# Refining a nanobody against the G domain of Era

The target is the Era-type G domain of the GTPase Era from Bordetella avium.

Target sequence: RTGFVAIVGRPNVGKSTLTNALIGSKISIVSRKAQTTRHRIHGVLTREHEQFVFVDTPGFQTRHGGAMNRMMNRVVTQALADVDVVVHVVEAGKWSEGDAKLLPLLPKAERTILAISKIDALKSRDELFPFVAKIMAQHAYGAVVPVSATKNHQLDQLLEEIAQRLPE

Starting nanobody, numbered sequentially along the chain: QVQLVESGGGMVQPGGSLRLSCAASGFTFGDYSMSWVRRAPGKGPEWVSDISGKSGKTYYADSVKGRFTISRDNAKNTLYLQMNSLKPEDTALYYCVKEGLDGGVIRSSWGQGTQVTVSS

This is the structural model for those sequences.
């Protein structure tokens, strides 16, 4: 099975570091489904039974740090509706208005995963649960996966949650 | 199987107090963080408070700090929320929530909720 994956988040949450760590090698044979996308392909990861096509969402990037107008909201919503899975990256312990602005743009919970990045920077794992509880009260996700791209922690678990949500 | 049963809700006048309880079963209670989450009429869920399993450290939403106290009795597998100085805006269905890692993924289990109504 092959699916389109968008990784989204405010600047400096570790989005690029996470994306690069997930892809590993950039060399892959692109499937017929991946060739039909209008999105810019960031990279492709091929496993025995899955191909993950990580795509960029250009309209999303232009809203970095600035006020978002209603027209840009519609463009970003449409771009995210065209992918199979959205991974929302939030830095552990650091929730801000920039993170909250993304919530209305996210697809349904069954297509959305919360990745809590940079968990290696937490002073205590006890802090993870109240942090996640605050987020989960605001928005539903299909899965919540704590990760560290720099420590290579739980990247396989994140890929498994993505894979379960790819089309047959 | 995880079971969470809230009790202690009811009707109370502004300025009054209530103590909520949550009886937990089906898991090792002391190992897990527990939360209270509330849903006011016509609004989405709002996180209220959290207490850690091992450390017992407590966390509160700004709207309830100084008025609400979360506690737990690990010997009785019971979570508590002492609510003092209640206001009409505290009117909500209050849920007991278990959180923890399950196979590397954070999972939540919710109770049925207990109704708290604060009115004159």
């Amino acid at each position: 099975r092959t699916g389109f994956v968008a990784i989204v988040g405010r600047p400096n949450v570790g989005k690029s570091t996470l994306t690069n760590a997930l892809i590993g090698s950039k060399i892959s044979i692109v499937s017929r489904k991946a060739q039909t996308t209008r999105h810019r392909i960031h990279g492709v990861l091929t496993r025995e039974h899955e191909q993950f096509v990580f795509v960029d969402t250009p309209g999303f990037q232009t809203r970095h740090g600035g006020a978002m107008n209603r027209m840009m909201n519609r463009v970003v919503t449409q771009a995210l509706a065209d992918v199979d899975v959205v991974v929302h990256v939030v830095e552990a312990g650091k929730w801000s208005e920039g993170d909250a602005k993304l919530l209305p743009l996210l697809p349904k919970a069954e297509r959305t995963i919360l990745a809590i990045s940079k968990i290696d920077a937490l002073k205590s794992r006890d802090e993870l649960f109240p942090f996640v509880a605050k987020i989960m009260a605001q928005h539903a996700y299909g899965a919540v996966v704590p990760v560290s791209a720099t420590k290579n922690h739980q990247l396989d678990q994140l890929l498994e949650e993505i894979a379960q949500r790819l089309p047959e | 199987q995880v079971q969470l049963v809230e009790s202690g809700g009811g009707m109370v006048q502004p300025g009054g107090s209530l103590r909520l309880s949550c009886a937990a079963s089906g898991f090792t209670f002391g190992d897990y963080s527990m939360s209270w989450v509330r849903r006011a009429p016509g609004k989405g869920p709002e996180w209220v408070s959290d207490i850690s399993g091992k450390s017992g450290k407590t966390y509160y939403a700004d709207s309830v700090k100084g008025r609400f106290t979360i506690s737990r009795d690990n010997a009785k597998n019971t979570l508590y929320l002492q609510m003092n100085s209640l206001k009409p805006e505290d009117t909500a269905l209050y849920y007991c929530v278990k959180e923890g890692l399950d196979g590397g993924v954070i999972r939540s289990s919710w109770g049925q909720g207990t109704q708290v109504t604060v009115s004159s």

All structures here are predicted, and every binding outcome is computed from them rather than measured.

## Around target D126, P130 and A133

Trial 1 makes two swaps in the starting nanobody, the first parent sequence: Y59I in CDR2 and E99W in CDR3. Y59 rests on target P130, and E99 on target A133. Predicted binding is essentially unchanged, so neither is kept. I59 still meets P130 and W99 spreads onto target F129 and M136, but contacts lost elsewhere may offset this.

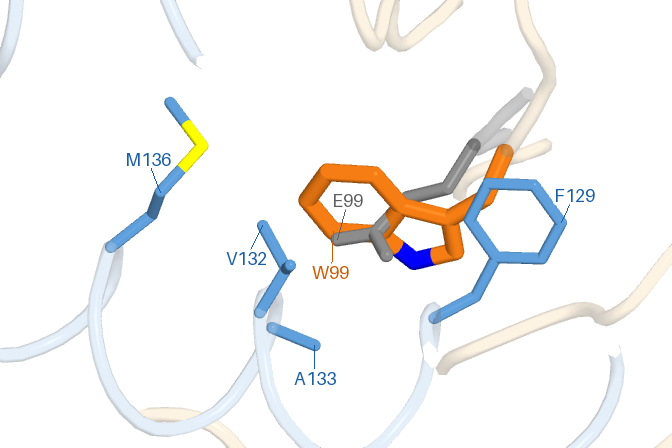
E99W is shown with the old side chain in gray, the new one in orange and target F129, V132, A133 and M136 in blue. Throughout, dashed lines are the polar contacts of just the one model drawn; the text counts only contacts that most of the models share.

Trial 2 tries S52H in CDR2, where serine lies against target D126. Predicted affinity is lower, and serine stays. Histidine hydrogen-bonds to D126, but binder I106 loses touch with target F129, perhaps because fitting the ring shifts the nanobody.

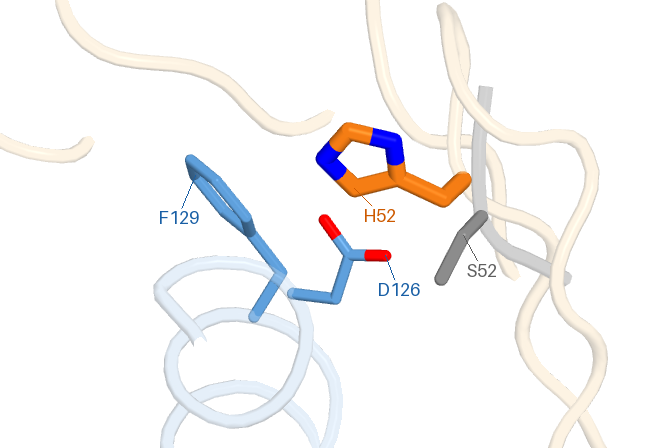
S52H is shown beside target D126 and F129.

Trial 3 replaces the same serine through S52N. This design is predicted to bind slightly more tightly and becomes the parent sequence. Asparagine also hydrogen-bonds to target D126, while binder E99 gains a bond to the backbone of target A133. The smaller amide seems to supply the bond without disturbing other packing.

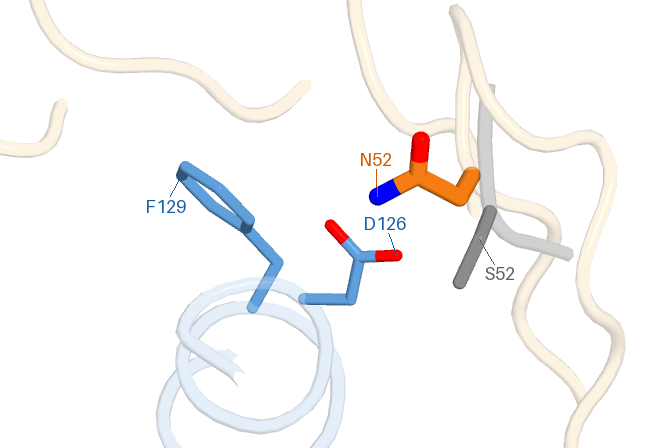
S52N is shown beside target D126 and F129.

## The target's strand and neighboring helices

Trial 4 pairs L101I and V105L in CDR3. L101 touches target F129 and P146, and V105 touches target A143, Q157 and E161. Predicted affinity is about the same, and the parent sequence stands. L105 trades A143 for target V145, while I101 gives up P146, so a gain and a loss may cancel.

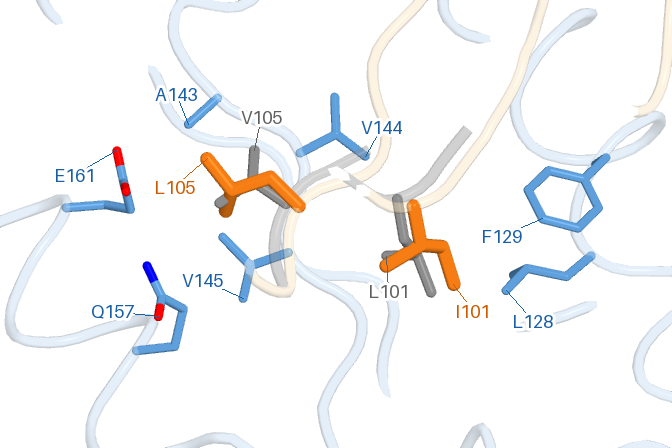
V105L and L101I appear with target residues including F129, V145, Q157 and E161.

Trial 5 combines D50F and S55H in CDR2, where D50 leans on target P130 and S55 hydrogen-bonds to target D126. With predicted binding little changed, both are dropped. F50 adds contacts with target D126 and F129, but H55 only grazes D126 and binder S33 leaves F129. The new packing may merely replace what is lost.

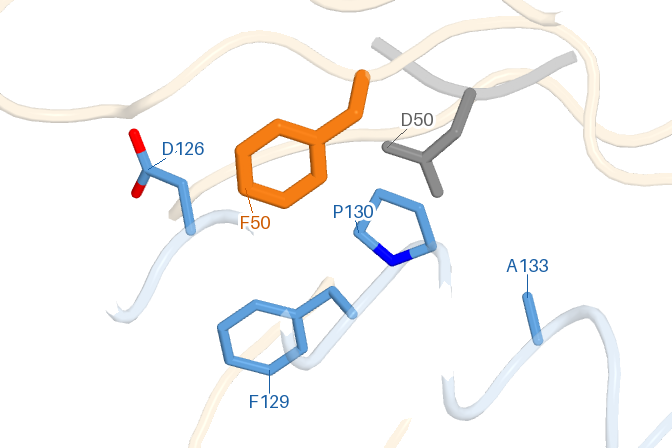
D50F appears with target D126, F129, P130 and A133.

In trial 6, N52L and E99R replace the residues that hydrogen-bond to target D126 and the target A133 backbone. Predicted binding holds roughly steady, and neither swap is adopted. Both new side chains keep their neighbors but lose the bonds. Binder K57 and Y59 form a salt bridge and a hydrogen bond with target E127, possibly compensating.

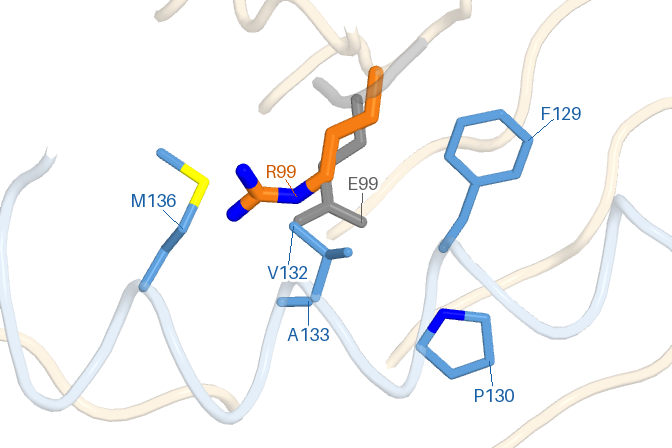
E99R is drawn with target F129, P130, V132, A133 and M136.

## CDR3 beside target Q154

Trial 7 makes G104S, at a glycine whose backbone hydrogen-bonds to Q154 in a target loop. The swap is predicted to destabilize the complex and is discarded. Serine keeps that bond, adds another to Q154 and touches target Q157, yet binder L101 and V105 lose target P146 and A143, respectively. Glycine's small size and flexible backbone probably help seat its neighbors.

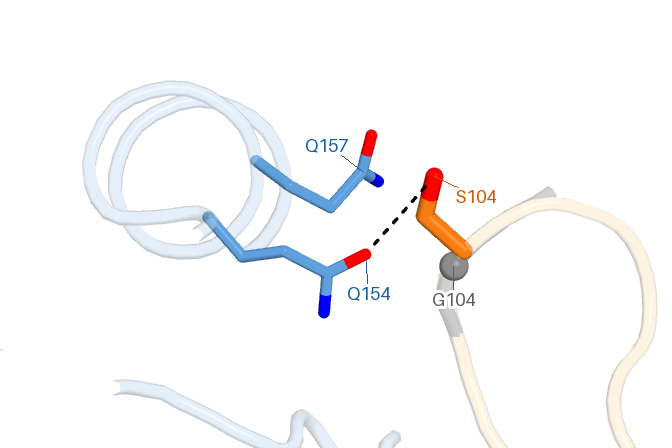
G104S is drawn with target Q154 and Q157.

Trial 8 changes that glycine again with G104L and adds V105M, at the valine contacting target A143, Q157 and E161. Predicted binding is far weaker, so the parent sequence remains. The complex cannot be modelled reliably, leaving no contacts to interpret. Bulk at binder position 104 is a plausible cause given trial 7, though V105M may contribute.

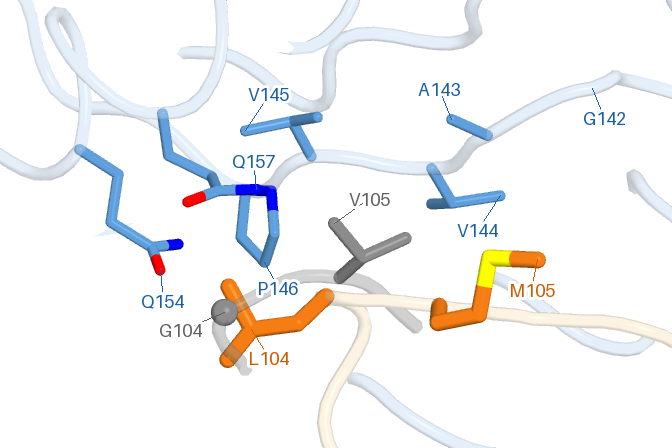
G104L and V105M are shown with target G142 through P146, Q154 and Q157.

## The helix face from target F129 to M136

Trial 9 tests E99F alone, replacing the glutamate that touches target A133 and bonds to its backbone. Predicted affinity hardly moves, and E99 stays. Phenylalanine lies against target F129 and A133, apparently exchanging a hydrogen bond for nonpolar contact of similar value.

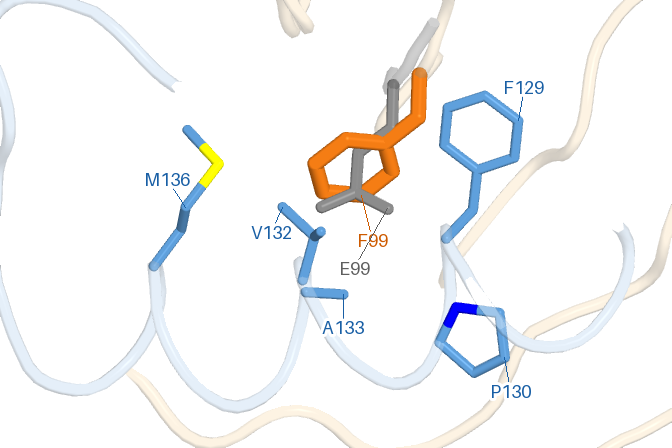
E99F is shown with target F129, P130, V132, A133 and M136.

Trial 10 introduces N52A and E99I, again at the hydrogen-bonding partners of target D126 and A133. Predicted binding is improved, and both swaps enter the parent sequence. A52 still touches D126, while I99 nestles against target F129, V132 and A133. A compact, branched hydrophobe likely suits this nonpolar patch, although the two swaps' contributions cannot be separated.

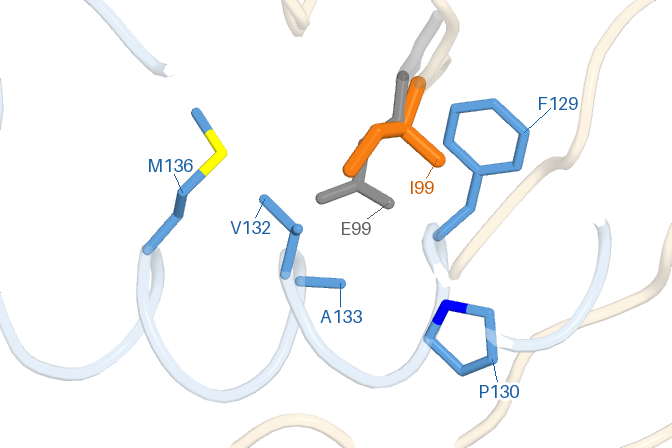
E99I is shown with target F129, P130, V132, A133 and M136.

Trial 11 applies I99W to the isoleucine on that patch. The result is predicted to bind more weakly, so I99 is retained. Tryptophan keeps the same partners and also reaches target M136, so the contacts alone do not explain the drop. Since aromatics here bring no gain in trials 1 and 9 either, shape may matter more than reach.

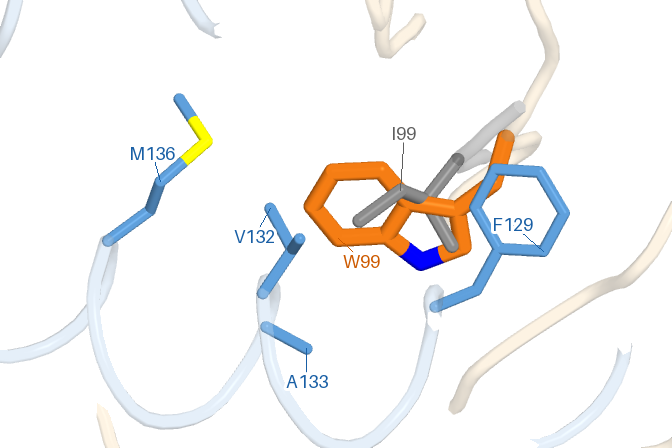
I99W is shown with target F129, V132, A133 and M136.

## CDR3 along the target's V144–P146 strand

Trial 12 brings together G30S in CDR1 with L101I and D102E in CDR3. G30 and D102 have no lasting target contact, whereas L101 spans target F129 and P146. Predicted binding is effectively unchanged, and none is carried forward. S30 and E102 remain uninvolved, and I101 again loses P146, suggesting that this contact alone is not decisive.

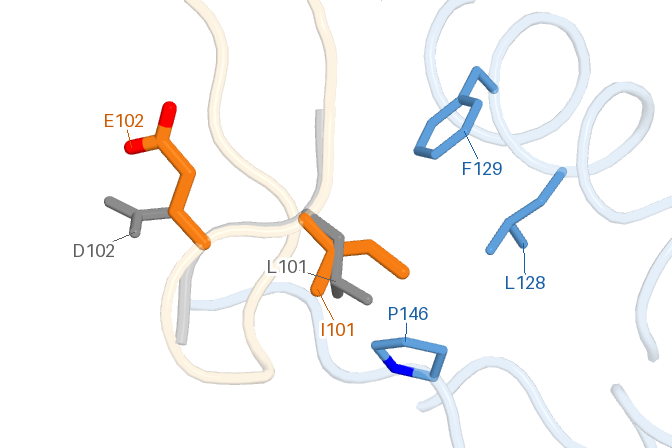
L101I and D102E appear with target L128, F129 and P146.

Trial 13 makes V105H and S108V. V105 now sits against target Q157 and E161, and S108 only brushes target M136. Predicted affinity is lower, leaving the parent sequence as it is. H105 hydrogen-bonds to E161 but loses Q157, while V108 settles onto M136. The polar ring may fit less well than an aliphatic side chain, but either swap could be responsible.

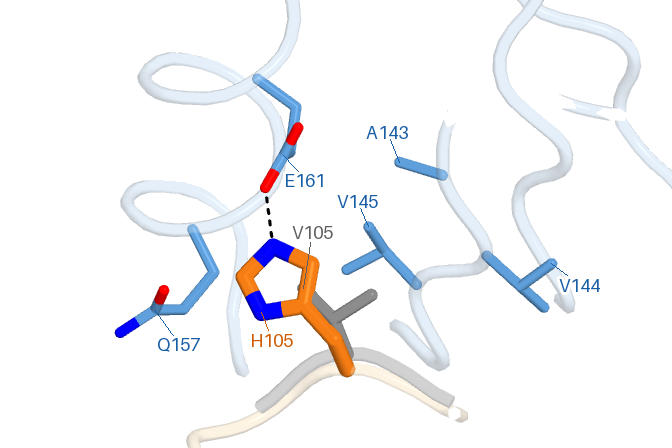
V105H appears with target A143, V144, V145, Q157 and E161.

Trial 14 couples D50F with I106V. D50 touches target P130, while I106 lies among target L128, F129, V132, V144 and P146 and shares a backbone hydrogen bond with V144. Predicted binding is greatly reduced, and both are set aside. V106 keeps the bond but no longer reaches L128. F50 extends to target F129 and A133, which lose contact with binder S33 and W47. Because D50F is tolerated in trial 5, suspicion falls on the shorter valine, though the surrounding sequence differs.

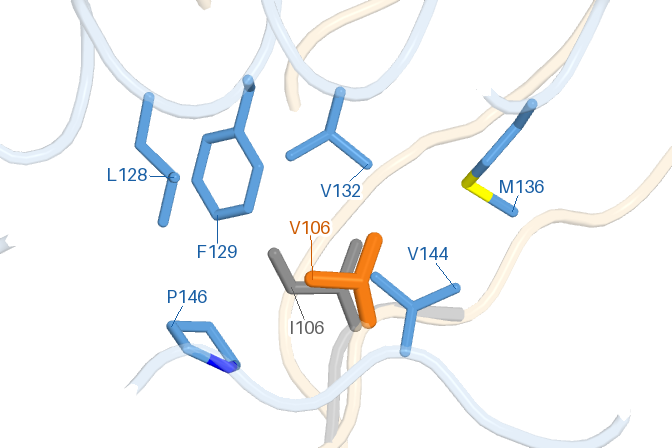
I106V appears with target L128, F129, V132, M136, V144 and P146.

Trial 15 combines D102E, V105L and S108Q. D102 has no consistent partner, V105 meets target Q157 and E161, and S108 skims target M136. Predicted binding is stronger, and all three join the parent sequence. L105 adds target V145, Q108 rests against M136, and E102 still makes no steady contact. The longer side chains at 105 and 108 plausibly fill out the interface, but no swap can be credited alone.

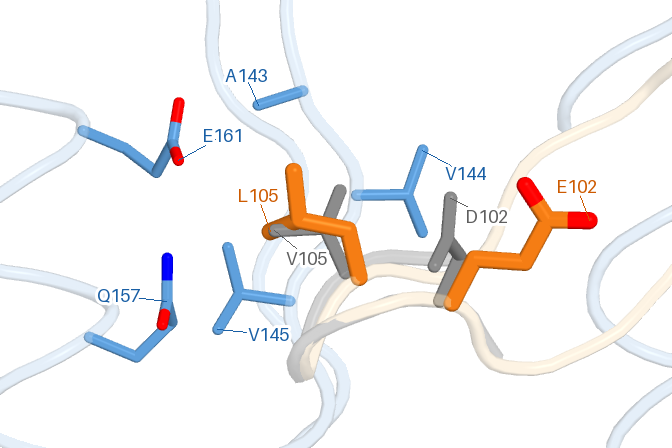
V105L and D102E are drawn with target A143, V144, V145, Q157 and E161.

Trial 16 tries L105Y, where leucine contacts target V145, Q157 and E161. Predicted affinity stays about level, and leucine is kept. Tyrosine retains V145 and hydrogen-bonds to E161 but loses Q157, while binder I99 loses target V132. The exchange appears roughly even.

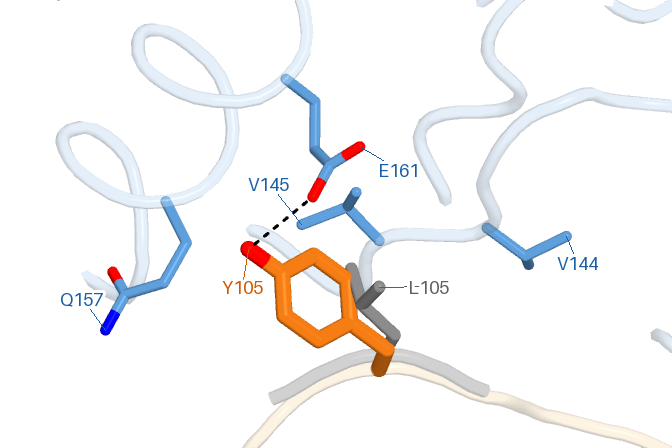
L105Y is drawn with target V144, V145, Q157 and E161.

## The whole interface

The best design comes from trial 15 and carries S52A, E99I, D102E, V105L and S108Q relative to the start. Its predicted affinity is far higher than the starting nanobody's, and its interface is modelled with confidence.

Final sequence: QVQLVESGGGMVQPGGSLRLSCAASGFTFGDYSMSWVRRAPGKGPEWVSDIAGKSGKTYYADSVKGRFTISRDNAKNTLYLQMNSLKPEDTALYYCVKIGLEGGLIRQSWGQGTQVTVSS

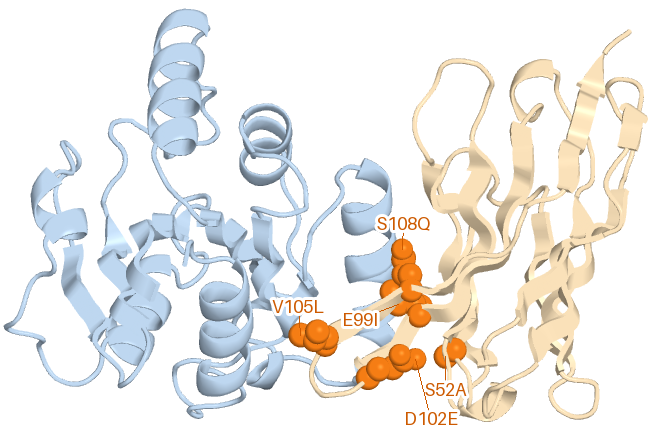
The final complex is shown with the target in pale blue, the binder in pale orange and the side chains that differ from the start as orange spheres.

The predictions favor a binder whose CDR3 lays aliphatic side chains across the target's helix and strand. Binder I106 appears central, reaching target L128 and pairing with the backbone of target V144. Around it, binder I99 covers target F129, V132 and A133, binder L101 meets target F129 and P146, and binder L105 reaches target V145. Glycine is favored at binder position 104, and glutamine at 108 is part of the favored combination, against target M136.

In CDR2, the predictions favor a modest side chain such as alanine or asparagine at 52, facing target D126, while framework W47 supports the interface at target A133 and K134. They argue against histidine at binder position 52, tryptophan in place of I99, a side chain at 104 and probably a shorter one at 106. An extra hydrogen bond seems a poor bargain here when it costs existing packing.